Nanobody variants against ribulose-phosphate 3-epimerase

The target is ribulose-phosphate 3-epimerase from Bacillota: MKPNLVPSLLSADFSNLNGELQALQRAEISHLHLDVMDGQFVPNISFGPGLIAGLRPHTALFFDCHLMVKEPGHLYSAFADAGCQLLTIHQEAVTHLHREISQIRTLGLRAGVALNPATSLSTLDYVLEDLDLVLVMSVNPGYGGQSFIPSALDKIAALRKKLDARNPKCIIEVDGGIKEENVQAVLDAGANWIVAGSAVFAPGETEKRARSFREKLDAYVEKAKRCE

The starting nanobody, numbered sequentially along its chain, is: ELQLVESGGGLVQAGGSLTVSCAASGRTSDIYAMGWSRQAPGKERELVAVIFGLDRKWYADTVKGRFTISRDNAKNTLYLQMNSLKPEDTAMYYCAAELDETLAFDYWGQGTQVTVSG

Computed backbone of the complex, before any changes:
């Protein structure tokens, strides 16, 4: 599975979102990570379906929606109507994980589950075949600027092994503290989608940074193939 | 490889109707979603309608209630039925497809011109 850069809108210039989306498109980015925060599951509020709906007609980017929302089930239809294509919910944020995954898929969306740094992969053992994506948090969710948590590498590698056996189409996404300087280790562990915020979005530099980072992912060679 | 070819564009008077089509060939079993974008002269490309998953549909507010997206999976053909057309709907209409493996609209047709006079 080819590595993919998924810029996090949270780090964009909210006074010029269309300009930021056009910069991503000029850099040939194909995916957008939408960090939705409710102020209850995490200590911040970000944005919701209204902002996302406003962006939808301006771009063909894939809308990868990350719901940092406690008990989000009543909102799935609103995010689908806003034009989101994948909804990722936190395992820690719902009582009935299997039911929530089923509800998302019944709406015709791709379904993902996110795990906080301390949450075990074993919590996914009975839903793993039902998932389109697993998001491994490499920082605590809720704000930017945190350093990558090194123990996430072992979790990514263990998850890669489980998915190769049980659901090889499932995407491993990683979010938190990822830069061009450390991304190779994350990819070597088995990650597919790389979420990056401030490493991509910067005043006047978004296109250049997005292109540079995307090109680094495009040039990635699997560890086994490099050692020969 | 997946190929997309649009047809059915043309000149129509304001208030009229037109259907555009997009024939897909190649890797059609890998398609997760298909959609229509449009681009008017001097403007940026606008996503108009998408059909994905178990026939879920999304429409831009500018066309909601007037346009209907549909597909015929047996023929691998996407349709956009455009009713109550306005001069503002004049644009080149592009078909796009998203494959299951990439989850990106990486495949685009060459476009079909729709011109609304009036």
């Amino acid at each position: 599975m080819k590595p993919n850069l998924v810029p996090s809108l949270l780090s964009a210039d909210f006074s010029n979102l269309n300009g930021e989306l056009q910069a991503l498109q000029r850099a040939e980015i194909s995916h957008l990570h939408l960090d939705v925060m409710d102020g209850q599951f995490v200590p911040n509020i970000s944005f919701g379906p209204g902002l996302i709906a406003g962006l939808r007609p301006h771009t063909a980017l894939f809308f990868d929606c990350h719901l940092m929302v406690k008990e989000p089930g009543h909102l799935y239809s609103a995010f689908a109507d806003a034009g989101c294509q994948l909804l990722t919910i936190h395992q820690e944020a719902v009582t009935h994980l299997h039911r929530e995954i089923s509800q998302i898929r019944t709406l015709g969306l791709r379904a993902g589950v996110a795990l906080n740094p301390a949450t075990s992969l074993s919590t996914l053992d009975y839903v793993l075949e039902d998932l389109d994506l697993v998001l491994v948090m490499s920082v605590n969710p809720g704000y930017g600027g945190q350093s990558f948590i090194p123990s996430a590498l072992d979790k990514i590698a263990a998850l890669r092994k489980k998915l190769d056996a049980r659901n090889p189409k499932c995407i491993i996404e990683v979010d938190g503290g990822i830069k061009e300087e450390n991304v190779q280790a994350v990819l070597d562990a088995g990650a597919n989608w790389i979420v990056a915020g401030s490493a991509v979005f910067a005043p006047g530099e978004t296109e250049k940074r997005a292109r540079s980072f995307r090109e680094k992912l495009d040039a990635y060679v699997e560890k086994a193939k490099r050692c020969e | 490889e997946l190929q997309l070819v649009e047809s059915g564009g043309g000149l129509v008077q304001a208030g009229g109707s037109l259907t555009v089509s997009c024939a897909a060939s190649g890797r059609t079993s890998d398609i997760y979603a298909m959609g229509w974008s449009r681009q008017a002269p001097g403007k940026e490309r606008e996503l108009v309608a998408v059909i994905f998953g178990l026939d879920r549909k999304w429409y831009a507010d500018t066309v909601k209630g007037r346009f209907t997206i549909s597909r015929d999976n047996a023929k691998n053909t996407l349709y956009l039925q455009m009713n109550s057309l306005k001069p503002e709907d004049t644009a080149m209409y592009y078909c796009a497809a998203e494959l299951d493996e990439t989850l990106a609209f990486d495949y685009w047709g060459q476009g079909t011109q729709v011109t609304v006079s009036g």

All structures and binding outcomes described here come from computation, and none has been measured.

1. L99->T and D100->E, both in CDR3, together rank better than the start and give the new working design. Position 99 has no stable contact with the target as either leucine or threonine. D100 forms a salt bridge with target R110, whereas the longer E100 only grazes it, and binder W58 loses its contact with target G83. These contacts do not explain the gain.

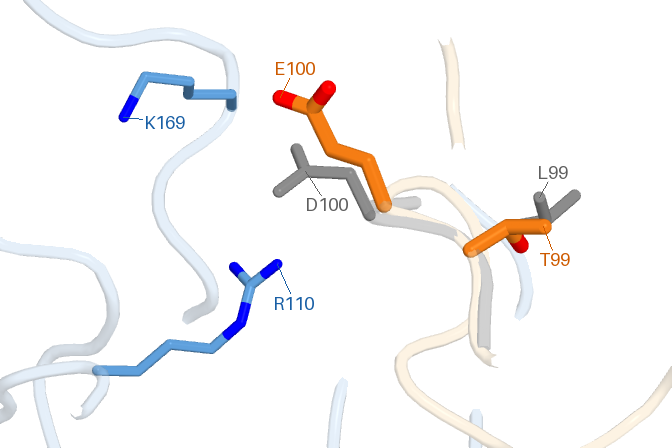
L99->T and D100->E near target R110 and K169, with old side chains in gray, new ones in orange and target residues in blue. Throughout, dashed lines are the polar contacts of just the one model drawn; some don't hold up in repeat predictions, and the text doesn't count them.

2. L103->R and F105->L in CDR3 are strongly disfavored by the calculation. L103 lies against target strand residues F62, R110 and W193, and its backbone hydrogen-bonds to target H31. Arginine keeps that bond and adds others to the target backbone at D132 and K169, but it leaves F62 and brings a positive charge close to R110. L105 retains little of the phenylalanine's contact with target A60. Charge repulsion and poorer nonpolar packing may outweigh the added bonds.

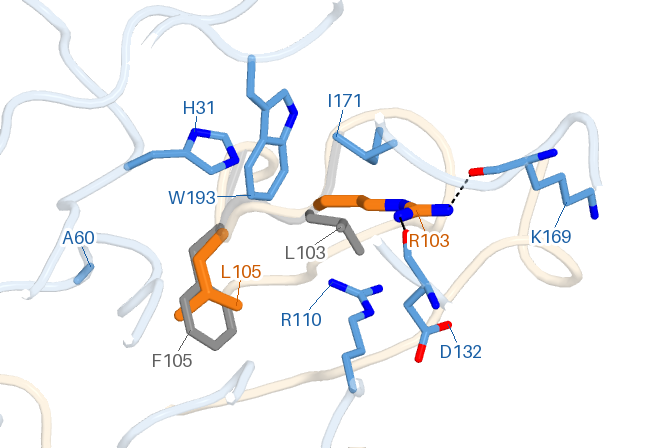
L103->R and F105->L among target H31, A60, R110, D132, K169, I171 and W193.

3. With E98->V and F105->W in CDR3, predicted affinity decreases sharply. E98 rests on target F62 and hydrogen-bonds to target Q85, and the short, nonpolar valine does neither. The bulkier W105 meets target E28 instead of A60, the binder shifts, and its framework L47 no longer packs against target P57. Either replacement could be responsible.

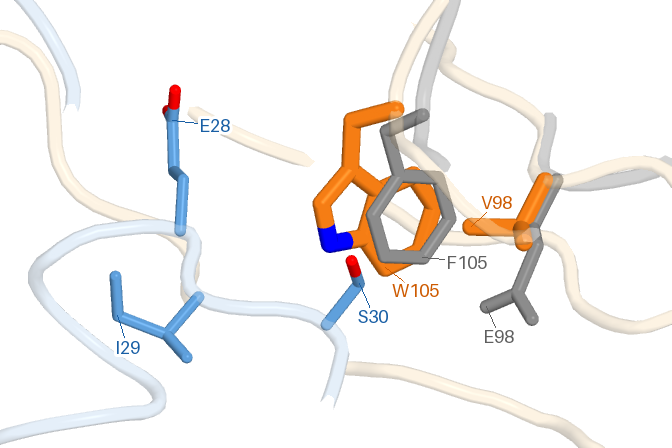
E98->V and F105->W with target E28, I29 and S30, the old binder superimposed on the new pose.

4. E98->L and L103->V, again in CDR3, rank far worse than the working design. The variant cannot be placed reliably, so its contacts are unknown. The leucine side chain cannot reproduce the hydrogen bond from E98 to target Q85, and valine may be too short to span target F62 and W193 as L103 does.

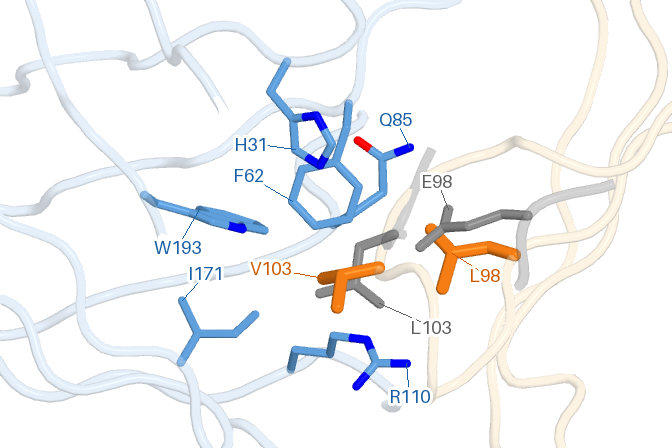
E98->L and L103->V with target H31, F62, Q85, R110, I171 and W193.

5. L54->N and W58->N in CDR2 underperform in silico by a wide margin. In the working design, L54 touches target G108 and the W58 ring covers target R56 and P57. No dependable pose emerges for the variant, but two small amides plausibly offer too little nonpolar surface to replace this packing.

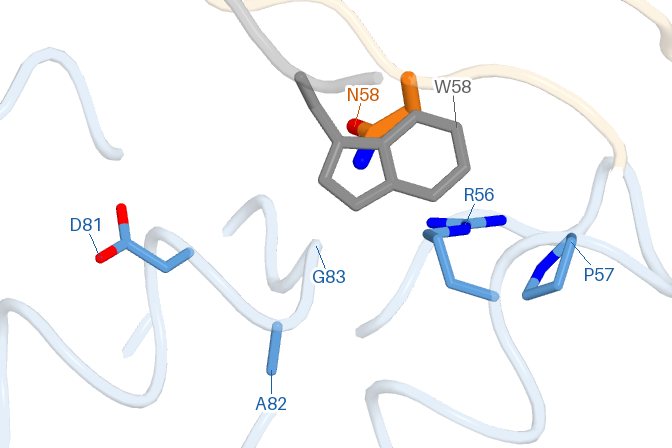
W58->N beside target R56, P57, D81, A82 and G83.

6. When L54->R accompanies W58->N, the modelled interaction gets much weaker, and the pose is again uncertain. A long, charged side chain at position 54 therefore does not rescue the pair. The shared loss of tryptophan suggests that its packing against the target helix matters, although neither trial tests it alone.

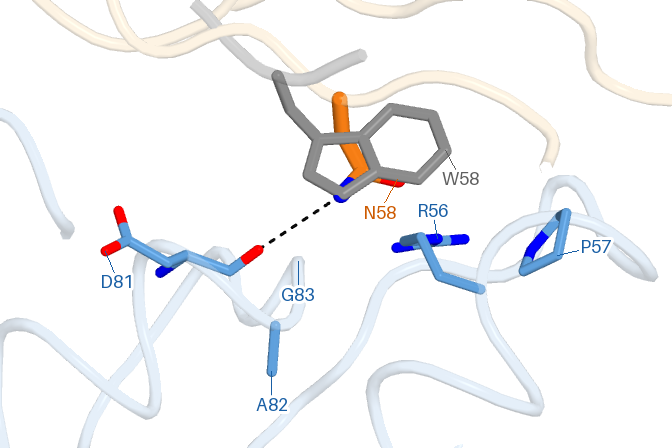
W58->N in the variant carrying L54->R, with target R56, P57 and D81 to G83.

7. Y32->I in CDR1 and F105->P in CDR3 are heavily disfavored by the calculation. They remove aromatic rings that lie against target R110 and A60, respectively, and no reliable complex is obtained. Proline also restricts the backbone and could reshape CDR3, though this remains an inference.

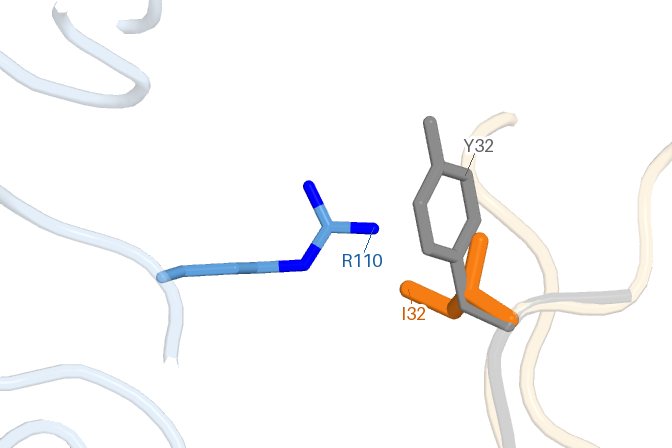
Y32->I near target R110, with the variant superimposed on the earlier design's pose.

8. Y32->N in CDR1 and T102->S in CDR3 outperform the working design in silico, and both are carried forward. Where tyrosine packs against target R110, the smaller asparagine hydrogen-bonds to it. Position 102 bonds to target H31 through its backbone, so the contact survives the loss of the threonine methyl group. The gain cannot be assigned to either replacement alone.

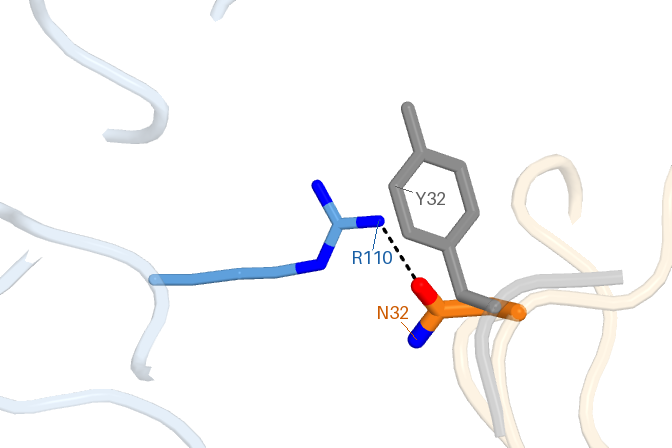
Y32->N beside target R110.

9. With N32->I in CDR1 and G53->E in CDR2, predicted affinity increases, and the pair enters the working design. I32 gives up the hydrogen bond to target R110 and only brushes that residue. G53 scarcely reaches target G108, whereas E53 packs against it and forms a salt bridge with R110. Binder F52 and L54 also gain contacts with target G83 and T106, respectively. The charge pair is a plausible source of the gain, though it is not isolated. The tolerance of isoleucine here also makes proline the likelier problem in trial 7.

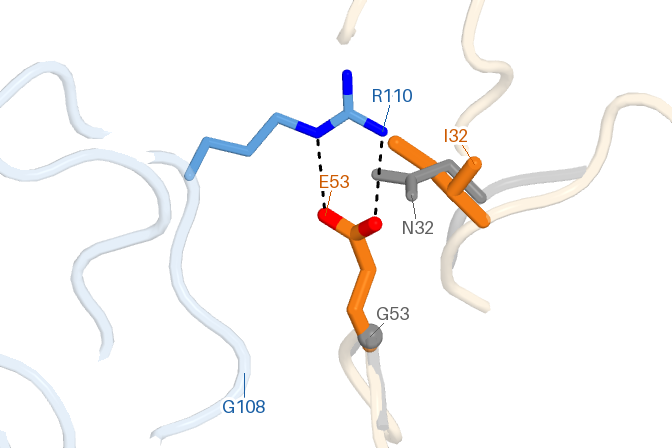
N32->I and G53->E with target G108 and R110.

10. L54->N in CDR2 and S102->N in CDR3 rank worse and are not kept. N54 trades the leucine's packing against target T106 and G108 for a hydrogen bond to the backbone of target L107. N102 keeps the bond to target H31 and adds one to target N4. Meanwhile, binder F52 loses target G83, and binder R56 loses target C84 and L109. The new polar contacts apparently do not compensate for a looser CDR2.

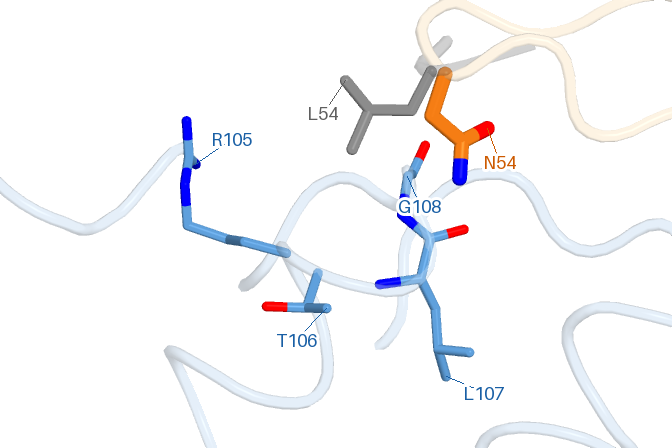
L54->N beside target R105, T106, L107 and G108.

11. The modelled interaction gets weaker with I32->V in CDR1 and F105->H in CDR3. Valine, like isoleucine, hardly touches target R110, and histidine still lies against target A60. Its smaller, more polar ring may suit the alanine methyl group less well. In CDR2, F52 and L54 also lose their contacts with target G83 and T106.

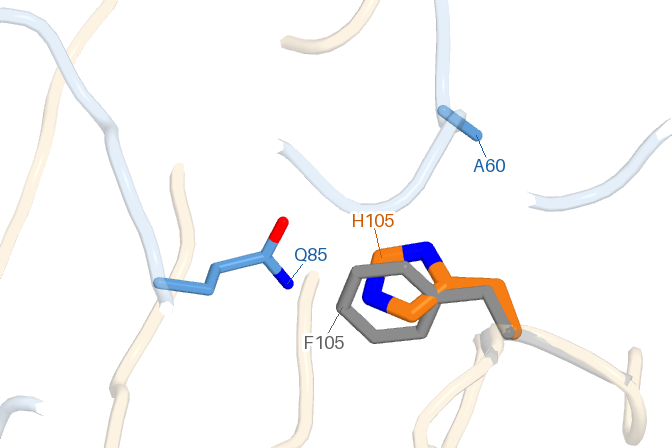
F105->H near target A60 and Q85.

12. L54->K and R56->E in CDR2 rank far worse, with no trustworthy pose. In the working design, binder R56 hydrogen-bonds to the target backbone at A80, C84 and L107 and packs against target A80 and L109. Arginine is well suited to donating bonds to backbone carbonyls, which a glutamate side chain cannot do. Lysine also puts a charge where L54 meets target T106 and G108, so both replacements may contribute.

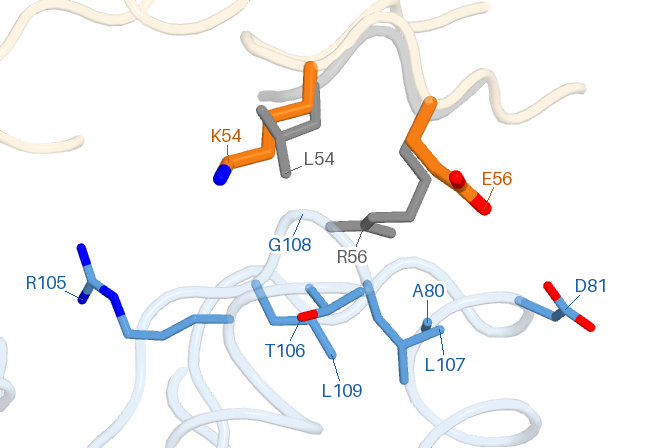
L54->K and R56->E with target A80, D81 and R105 to L109, the variant superimposed on the earlier design's pose.

13. L54->H in CDR2 and L103->I in CDR3 greatly underperform in silico. H54 keeps target G108 but loses T106. I103 preserves the leucine's contacts and also touches target R110, yet binder S102 loses its bond to target H31, and binder R56 its bond to target L107. Small changes in shape may thus disturb neighboring hydrogen bonds in both loops.

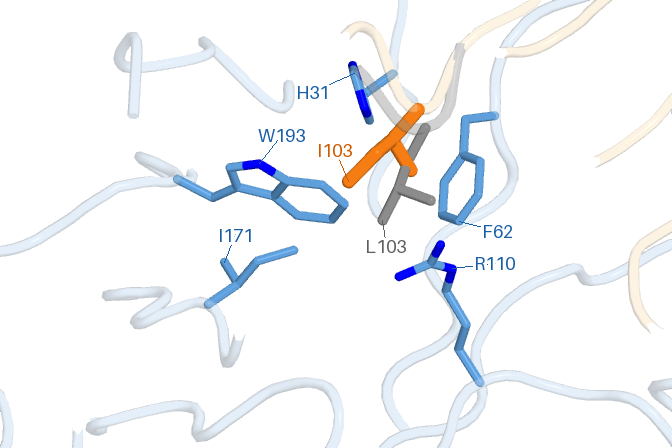
L103->I among target H31, F62, R110, I171 and W193.

14. After L54->V in CDR2 and F105->Y in CDR3, predicted affinity decreases steeply. The shorter valine reaches target G108 but not T106, and tyrosine, with its added hydroxyl, only skims target A60 and Q85. As in trial 10, binder F52 loses target G83, and binder R56 loses target C84 and L109. Even these conservative replacements appear to loosen the fit when combined.

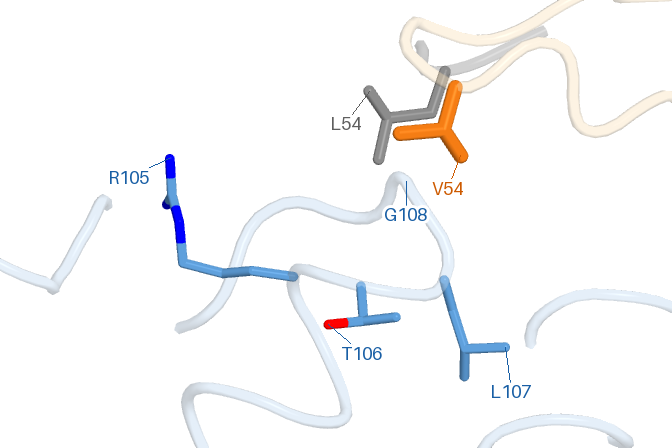
L54->V beside target R105, T106, L107 and G108.

15. F52->W and R56->N in CDR2 make the modelled interaction much weaker. W52 holds on to target Q85 but not G83. N56 bonds to the backbone of target L107 and touches target G108, but lacks the arginine's bonds to target A80 and C84, probably because it is too short. Binder L54 also loses target T106, and a new bond from binder W58 to the backbone of target D81 does not appear to compensate.

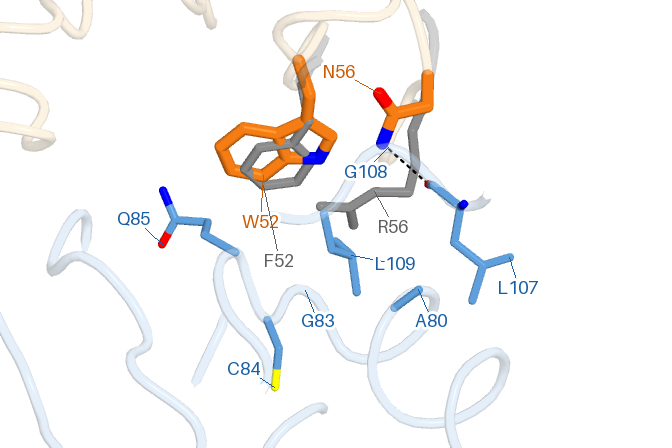
F52->W and R56->N with target A80, G83 to Q85 and L107 to L109.

16. F52->T in CDR2 and L103->I in CDR3 are strongly disfavored by the calculation. Threonine loses the ring's packing against target G83 and Q85 and only grazes target G108. I103 adds contacts with target R110 and I171, and binder R56 and W58 both engage target D81. However, the salt bridge from binder E53 to target R110 disappears, along with CDR2 contacts to target T106 and C84. Both variants containing I103 fare poorly, but each also alters CDR2, leaving the cause unresolved.

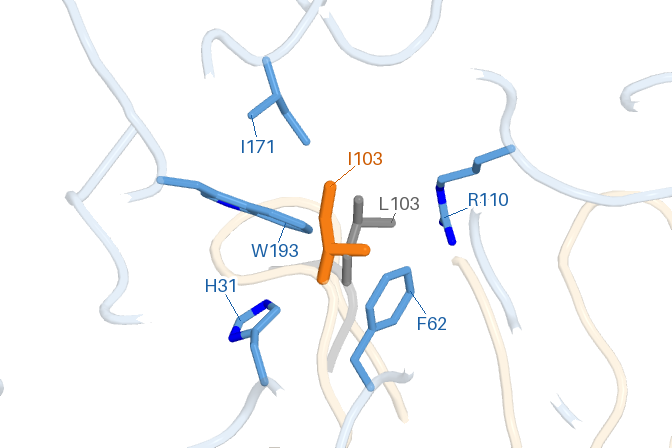
L103->I in the variant carrying F52->T, with target H31, F62, R110, I171 and W193.

The best design of the series is that of trial 9, which ranks far better than the start and has a confidently predicted interface. It differs from the start by Y32->I, G53->E, L99->T, D100->E and T102->S, and its sequence is: ELQLVESGGGLVQAGGSLTVSCAASGRTSDIIAMGWSRQAPGKERELVAVIFELDRKWYADTVKGRFTISRDNAKNTLYLQMNSLKPEDTAMYYCAAETEESLAFDYWGQGTQVTVSG

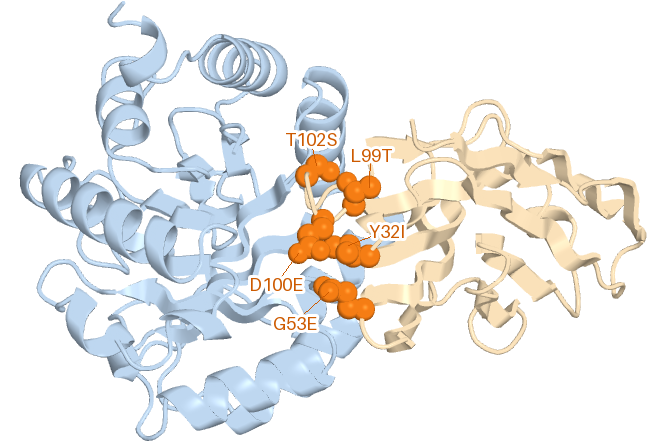
The final complex, with the target in pale blue, the binder in pale orange and side chains that differ from the start as orange spheres.

The predictions favor a CDR2 that combines nonpolar packing with well-placed charges. Binder F52 lies against target G83 and Q85, L54 against target T106 and G108, and W58 against target R56 and P57. An acidic residue at binder position 53 pairs with target R110, while a long hydrogen-bond donor, arginine, at binder position 56 reaches the target backbone at A80, C84 and L107.

In CDR3, they favor glutamate at 98 for target F62 and Q85, leucine at 103 for target F62 and W193, and phenylalanine at 105 for target A60, with the backbone of positions 102 and 103 bonded to target H31. Framework E44, L47 and W108 complete the interface but are not varied. Position 32 accepts quite different side chains.

Because all replacements come in pairs, advice on single positions is tentative. The calculations argue against a positive charge at binder position 103, proline at 105, smaller polar residues at 52, 56 or 58, nonpolar residues at 98, and even modest changes of shape at 54, 103 or 105. Extra hydrogen bonds are not predicted to help when they come at the cost of this packing.